Student: The target is a bacterial SCP2 domain-containing protein, with this sequence: MYENAKQVFEEKIATKIKTDPSKAKAIGALVVFHITGAQQGDWTLDCSKEPAILAEGGTEGAKVEVTMSEEDFVKLANGGLNPQMAFLGGKLKVKGDMGLAIKLGQILT

The binder is a nanobody that starts as: QVQLVETGGGLVQPGGSLRLSCTASGFIVSSYSTTWYRQAPGKQRELVAVITPSDSETNYTDSVRGRFTISRDNTKNMVYLQMNSLKPEDTAVYYCNVGNNDSWGQGTQVTVSS

Predicted complex (target, then binder):
Amino acid sequence: MYENAKQVFEEKIATKIKTDPSKAKAIGALVVFHITGAQQGDWTLDCSKEPAILAEGGTEGAKVEVTMSEEDFVKLANGGLNPQMAFLGGKLKVKGDMGLAIKLGQILT
Amino acid sequence: QVQLVETGGGLVQPGGSLRLSCTASGFIVSSYSTTWYRQAPGKQRELVAVITPSDSETNYTDSVRGRFTISRDNTKNMVYLQMNSLKPEDTAVYYCNVGNNDSWGQGTQVTVSS
């Protein structure tokens, strides 16, 4: 079980893009995550590169921006929150290309 | 490979009803979430409704809440979208997706016009 957003990015997501690069390649674009809460922070996943590049910090020009609280983001990564339910319930907010956001779900879960 | 087939679309008048069906081969639909999306010409694909596996929790986008009902028939391995009180703004191609899969079917056209 992951305990914080940094673990999710550096362990779960980093591992997924290494072991199954086809998911990141299918996105093919720059993605920014805005994690809110007490330990708020932005993360960038640049799927326009091969291999995809994950970095702490935000950037301009992302095709998709995803906003979640750290608590909900960690629940999602641990299998305790369905991403479509989170979206419809307002816990997961998407700005930009929805088609690419749908593909992100395969990396996040 | 998952194969998804959407059926049940058609032309209806405002206030009418349609029932869409999602048939998934290669998956047991009760083991995965199923989501209905729709896409109108020139617009982005939008999430319409979701049903979760096992506990069958559902949720809907606000514009269809109270009018659309997503359901699952485990004996037929099918998911449905019952659409009542249809409005012209519901006109779109409707797609189902099982298990957050990046493979999409052809969709089924729903046209609401007087």
């Amino acid at each position: 079980m992951y305990e914080n957003a940094k673990q999710v990015f550096e362990e779960k997501i980093a591992t997924k893009i290494k072991t199954d690069p086809s998911k990141a390649k299918a996105i093919g674009a720059l993605v920014v995550f805005h994690i809110t809460g007490a330990q708020q922070g932005d993360w960038t996943l640049d799927c326009s590169k091969e291999p995809a590049i994950l970095a702490e910090g935000g950037t301009e020009g992302a095709k998709v921006e995803v906003t979640m609280s750290e608590e909900d983001f960690v629940k999602l990564a641990n299998g305790g929150l369905n991403p479509q339910m989170a979206f419809l319930g307002g816990k997961l907010k998407v700005k930009g290309d929805m088609g690419l956001a749908i593909k992100l779900g395969q990396i996040l879960t | 490979q998952v194969q998804l087939v959407e059926t049940g679309g058609g032309l209806v008048q405002p206030g009418g009803s349609l029932r869409l069906s999602c048939t998934a081969s290669g998956f047991i639909v009760s083991s995965y979430s199923t989501t209905w999306y729709r896409q109108a010409p020139g617009k982005q694909r939008e999430l319409v409704a979701v049903i979760t596996p096992s506990d069958s929790e559902t949720n809907y986008t606000d514009s269809v809440r109270g009018r659309f009902t997503i359901s699952r028939d485990n004996t037929k391995n099918m998911v449905y979208l019952q659409m009542n009180s249809l409005k012209p703004e519901d006109t779109a191609v409707y797609y189902c997706n099982v298990g957050n899969n990046d493979s999409w079917g052809q969709g089924t056209q729903v046209t609401v016009s007087s």

Where does it sit?

Tutor: On a mostly helical patch, where the target's hydrophobic Met85, Phe87, Leu88 and Ile102 lie alongside its polar Asn82, Gln84 and Gln106. These structures and binding effects, however plausible, are computed rather than measured. Each binder mutant is compared with the parent sequence, the best design so far.

Student: How would you describe the impact of Asp102Gly on binding?

Tutor: Negligible, by prediction, so the parent sequence stays. In CDR3, Asp102 rests against target Gln106, which glycine only grazes. Binder Thr52 and Trp104 also lose contact with target Asn82 and Ile102 respectively, apparently at little cost.

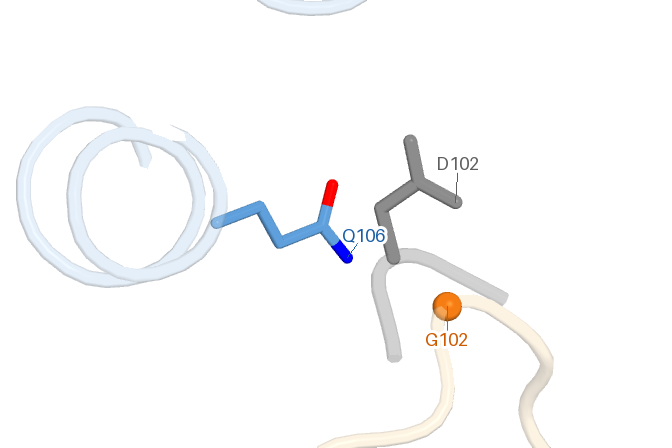
Asp102Gly beside target Gln106, with the old side chain gray, the new orange and target residues blue. Here and below, any dashes link polar atoms that lie close in one sampled model; a bond that most other predictions lack is treated as absent in the text.

Student: How does predicted affinity change with Thr52Trp and Thr58Val?

Tutor: It falls sharply. In CDR2, Thr52 lies against target Asn82 and Met85, while Thr58 brushes Met85. The mutant has no reliable placement. Tryptophan may be too bulky, but either edit could be responsible.

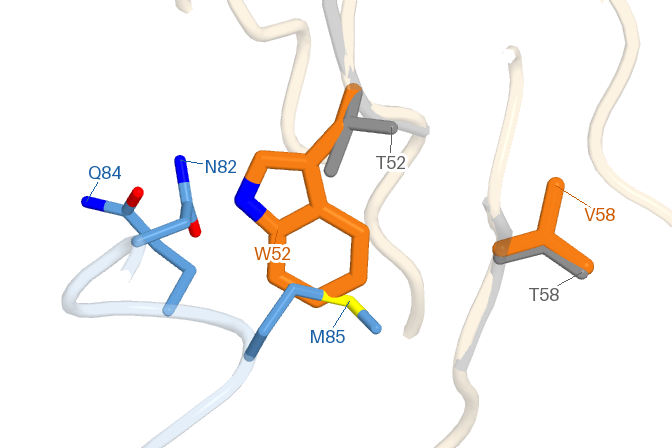
Thr52Trp and Thr58Val overlaid on the parent pose, near target Asn82, Gln84 and Met85.

Student: Do Asn100Phe and Asp102Pro compromise recognition of the target?

Tutor: No, predicted recognition improves, and both enter the parent sequence. In CDR3, Asn100 hydrogen-bonds to target Gln84 and, through its backbone, Gln106. Phenylalanine instead packs against target Pro83, Gln84, Ile102 and Gly105. Proline keeps the Gln106 contact, and binder Gly99 gains a backbone hydrogen bond to Gln84. Added packing or a stiffer loop may help, but neither edit can be credited alone.

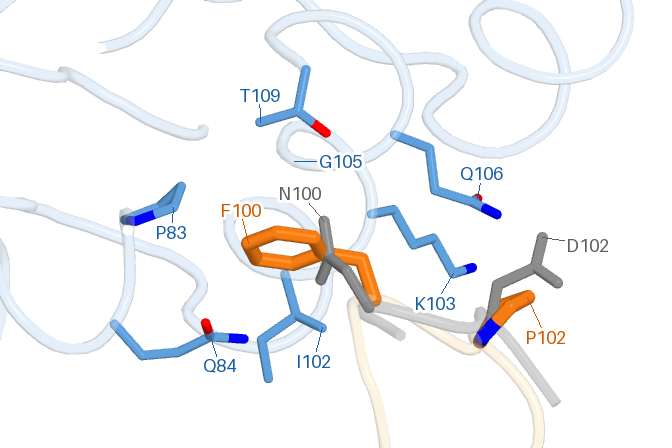
Asn100Phe and Asp102Pro among target residues including Pro83, Gln84 and Gln106.

Student: If the binder carried Thr58Leu, would binding get stronger?

Tutor: No, it is predicted to weaken greatly. Thr58 only skims target Met85, yet leucine leaves no trustworthy pose. So slight a contact doesn't explain the loss.

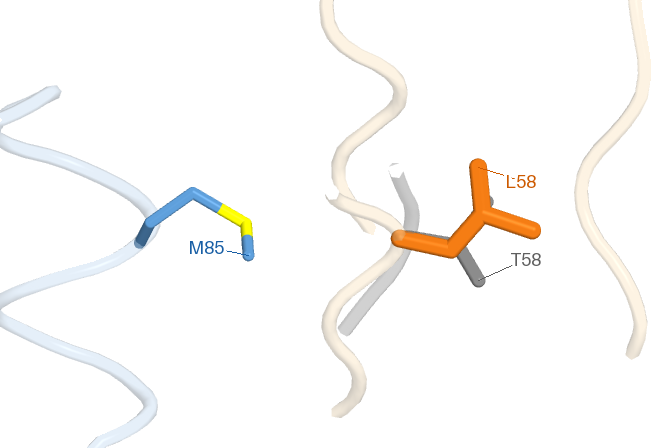
Thr58Leu overlaid on the parent pose, beside target Met85.

Student: What impact does Ser33Leu have?

Tutor: Strongly negative, the model suggests. Ser33 in CDR1 hydrogen-bonds to target Asn82. Leucine removes the hydroxyl and adds bulk, which may be why no convincing complex emerges.

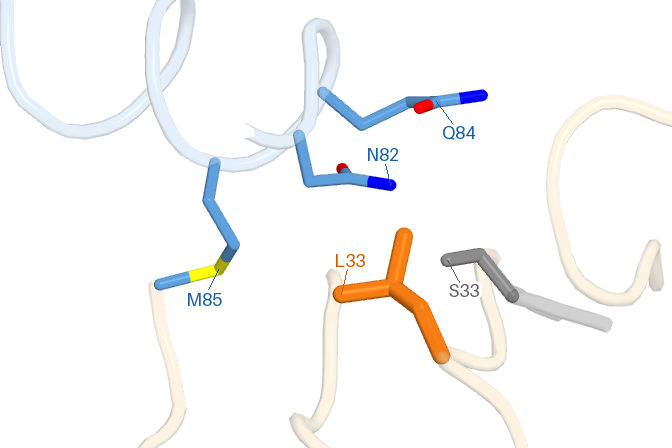
Ser33Leu with target Asn82, Gln84 and Met85.

Student: Describe the change in predicted affinity from Phe100Gln.

Tutor: It rises, and Gln100 joins the parent sequence. Glutamine keeps the ring's contacts with target Pro83 and Gly105, trades Ile102 for Gln106, and hydrogen-bonds to Gln84, although binder Gly99 loses its backbone bond. A long side chain with an amide tip can both pack and bond, which seems to suit this partly polar surface.

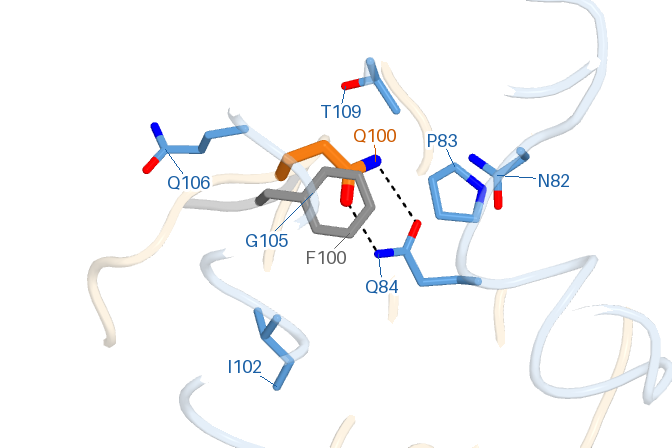
Phe100Gln among target residues including Pro83, Gln84, Gly105 and Gln106.

Student: Does Val50Thr compromise recognition?

Tutor: Yes, severely, in the prediction. Val50 in CDR2 nestles against target Gln84, Met85 and Leu88, whereas the mutant cannot be placed with confidence. Threonine has nearly the same shape but swaps a methyl for a hydroxyl, which is probably costly to bury beside methionine and leucine.

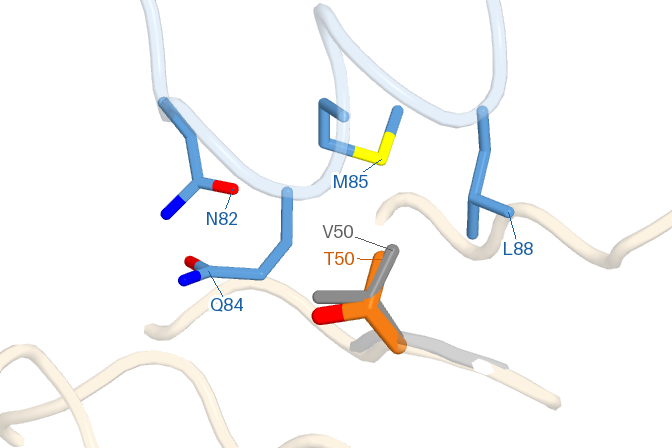
Val50Thr overlaid on the parent pose, near target Gln84, Met85 and Leu88.

Student: Would Gly99Asn make binding stronger?

Tutor: Yes, it is predicted to, and the parent sequence takes it on. Gly99 in CDR3 scarcely reaches target Gln84, while Asn99 makes a backbone hydrogen bond to it. Binder Gln100 switches its hydrogen bond from target Gln84 to Thr109. Since Asn99 bonds through backbone, the benefit may come from shaping a loop that glycine leaves flexible.

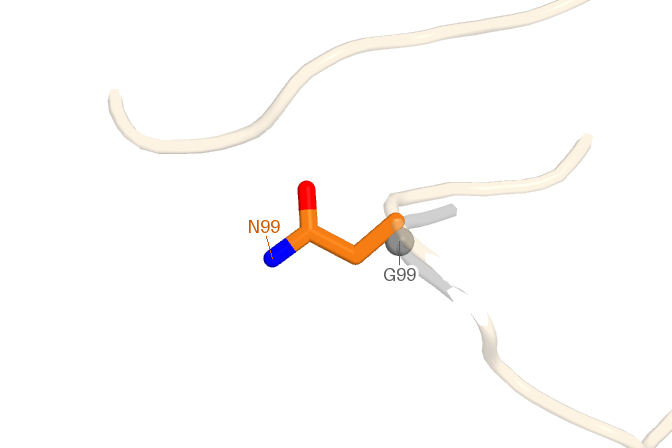
Gly99Asn, with no target residue near enough to draw.

Student: How would you describe the impact of Asn59Thr?

Tutor: Very negative, as modelled. Asn59 in CDR2 lies against target Met85 and Leu88, and threonine yields no dependable pose. Its branch next to the backbone may fit poorly there.

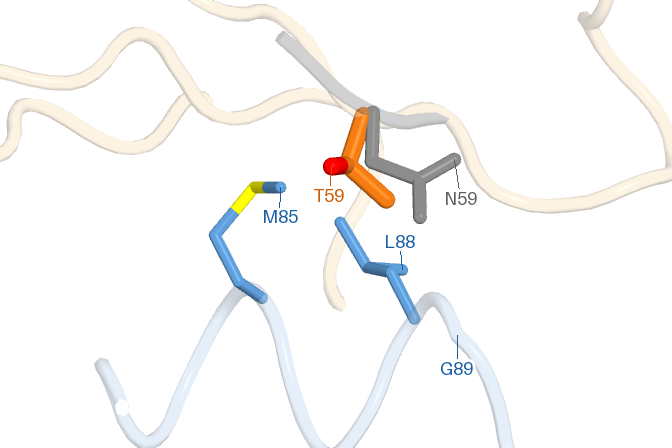
Asn59Thr overlaid on the parent pose, near target Met85, Leu88 and Gly89.

Student: What happens to predicted affinity with Thr58Phe?

Tutor: It drops steeply. Where threonine brushes target Met85, phenylalanine meets target Lys49 and Ile53, outside the site, and binder Asn99 loses its bond to Gln84. That suggests a shifted binding mode, so new hydrophobic contacts need not mean a gain.

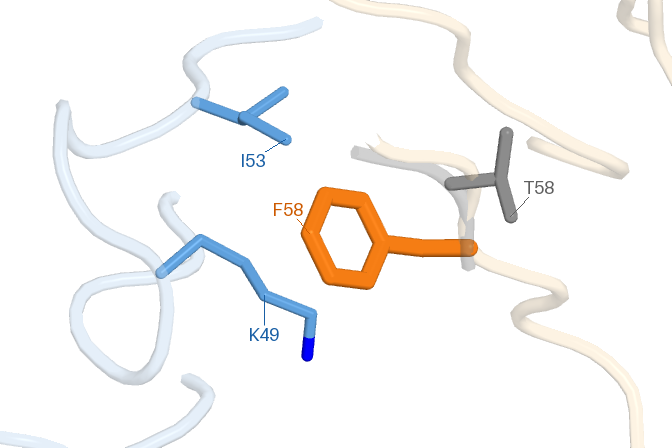
Thr58Phe near target Lys49 and Ile53, with the parent binder overlaid on the new pose.

Student: Do Thr35Ile and Asn59Val compromise recognition?

Tutor: Yes, predicted recognition suffers badly. Thr35 in CDR1 touches target Gln84, and Asn59 touches Met85 and Leu88, but the mutant has no clear docking position. Valine branches like threonine, so it may share that problem at 59, though isoleucine could also crowd Gln84.

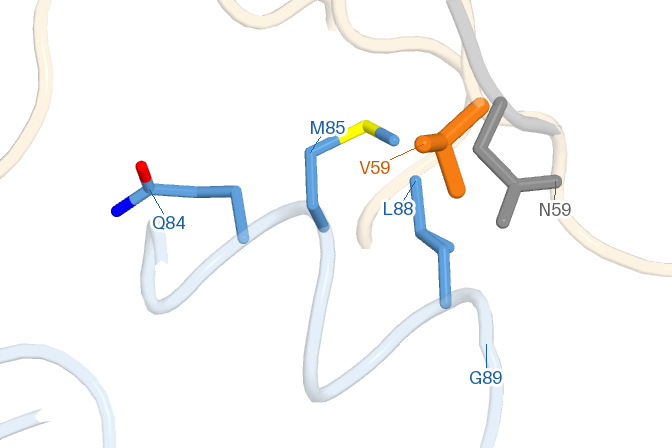
Asn59Val overlaid on the parent pose, near target Gln84, Met85 and Leu88.

Student: With Val50Phe, would binding get stronger?

Tutor: No, it is expected to be far weaker, with no credible pose. Phenylalanine is hydrophobic but probably too large for valine's space against target Gln84, Met85 and Leu88. Alongside Val50Thr, this suggests that both size and polarity matter.

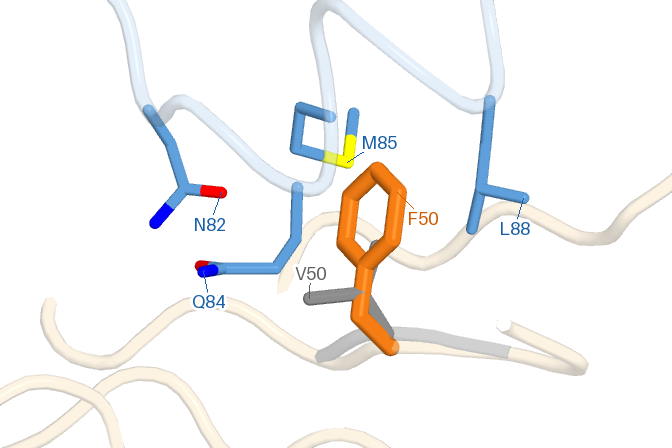
Val50Phe overlaid on the parent pose, near target Gln84, Met85 and Leu88.

Student: What is the impact of Gln100Asn?

Tutor: Strongly negative, by prediction. Asparagine keeps the contact with target Gly105 and the hydrogen bond to Thr109, and adds one to Gln84, but loses the packing against Gln106. Glutamine's extra reach may matter more than another bond, though the contacts hardly explain so large a drop.

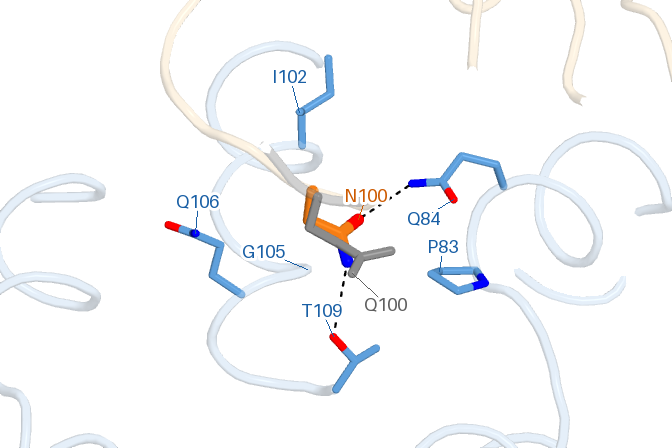
Gln100Asn among target residues including Gln84, Gly105, Gln106 and Thr109.

Student: Describe the change in predicted affinity from Gln100Tyr.

Tutor: It falls a long way. Tyrosine lies across target Pro83, Gln84, Gly105 and Thr109, without glutamine's Thr109 hydrogen bond or Gln106 contact. In the binder, Tyr37 gains a bond to target Gln84, but Asn99 loses its own and Pro102 leaves Gln106. The ring seems to disturb the loop's fit.

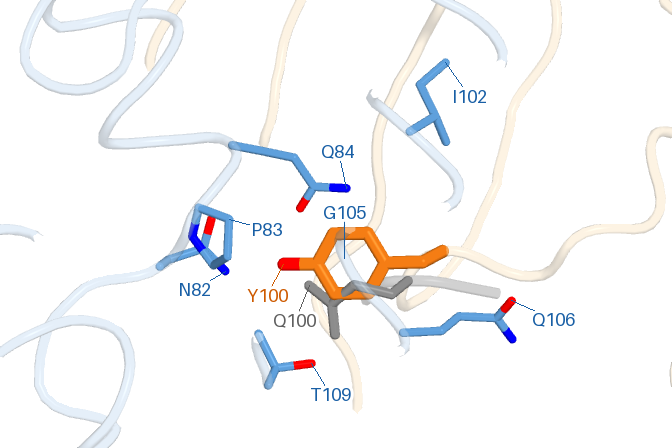
Gln100Tyr among target residues including Pro83, Gln84, Gly105 and Thr109.

Student: Do Thr34Ala and Pro53Glu compromise recognition?

Tutor: Yes, predicted recognition declines. Neither position, in CDR1 and CDR2 respectively, steadily touches the target before or after. Yet binder Val50 loses target Leu88, and Gln100 swaps its Thr109 bond for Gln84 while gaining Pro83. The effect looks indirect and cannot be assigned to either edit.

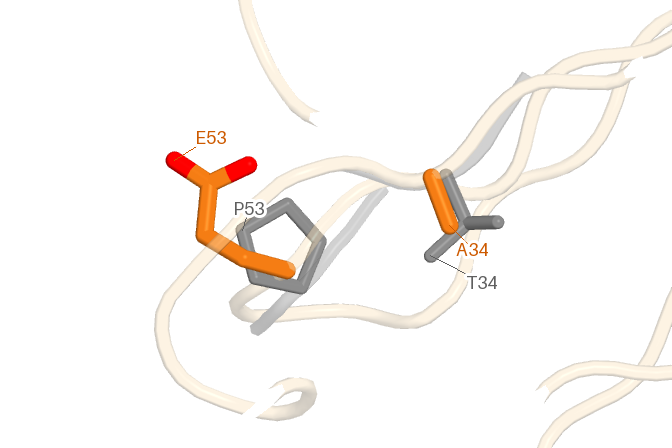
Thr34Ala and Pro53Glu, with no target residue near enough to draw.

Student: Would Thr52Ser strengthen binding?

Tutor: No, modelled binding stays about the same, and the parent sequence is retained. Lacking threonine's methyl, serine only grazes target Met85. Binder Asn59 loses Met85 too, but binder Glu57 picks it up and Gln100 gains a bond to target Gln84, perhaps compensating.

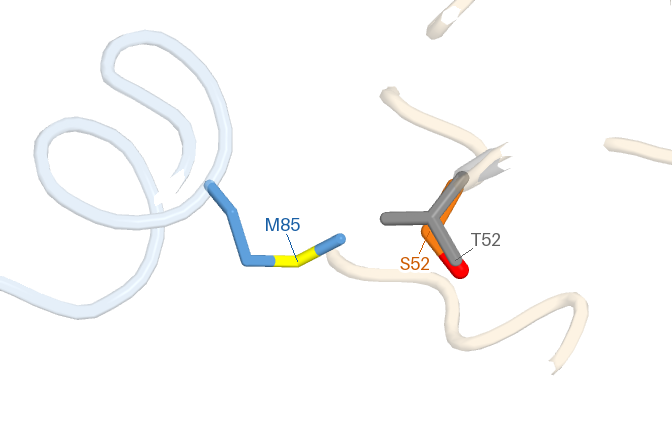
Thr52Ser beside target Met85.

Student: How would you describe the impact of Thr52His?

Tutor: Heavily negative, as computed. Threonine fits against target Met85, while histidine leaves the binder's placement uncertain. With serine tolerated, a ring probably needs more room than this spot offers.

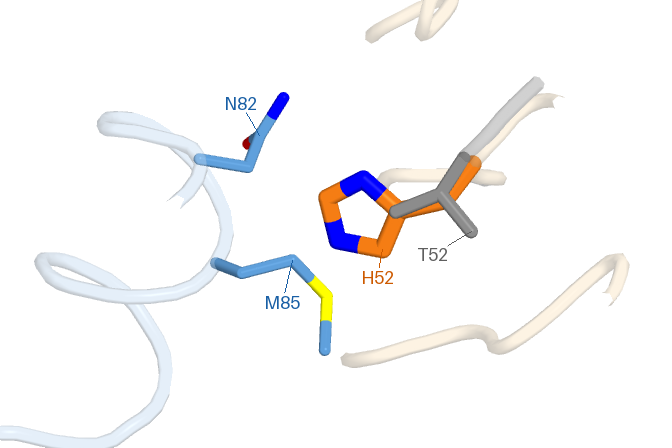
Thr52His overlaid on the parent pose, near target Asn82 and Met85.

Student: How does predicted affinity respond to Ser33Arg?

Tutor: It plunges, and no reliable complex emerges. Arginine can donate hydrogen bonds, but it is long and charged. Like leucine, it probably cannot fit where serine bonds to target Asn82.

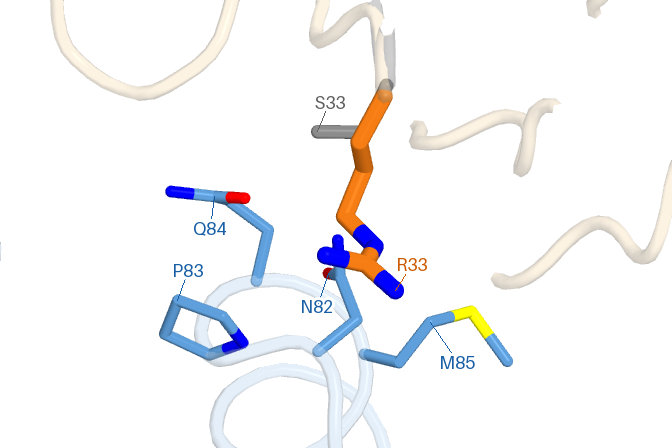
Ser33Arg overlaid on the parent pose, near target Asn82, Pro83, Gln84 and Met85.

Student: Which design is best overall?

Tutor: The one carrying Gly99Asn, Asn100Gln and Asp102Pro, predicted to bind far better than the start: QVQLVETGGGLVQPGGSLRLSCTASGFIVSSYSTTWYRQAPGKQRELVAVITPSDSETNYTDSVRGRFTISRDNTKNMVYLQMNSLKPEDTAVYYCNVNQNPSWGQGTQVTVSS

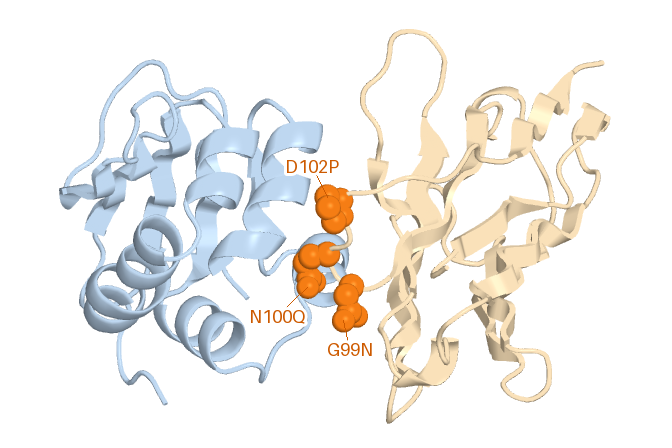
The final complex, with the target pale blue, the binder pale orange and side chains that differ from the start as orange spheres.

Student: What does this target want from a binder?

Tutor: The predictions favor a CDR3 with Asn99 making a backbone bond to target Gln84, the long polar Gln100 reaching Gly105, Gln106 and Thr109, and Pro102 against Gln106. They also favor a small hydroxyl side chain at binder position 33 for target Asn82, compact hydrophobic Val50 and polar Asn59 against target Met85 and Leu88, and threonine or serine at 52.

Binder Thr35 stays against target Gln84. In the framework, Leu47 covers target Gln84, Phe87 and Leu88, Tyr37 meets Ile102, and Gln44 bonds to the backbone of Gly96 and Met98, though no mutant isolates these contributions.

The predictions argue against bulk at binder positions 33, 50 and 52, polarity at 50, large hydrophobic residues at 58, branching next to the backbone at 59, and a shorter amide or an aromatic ring in place of Gln100.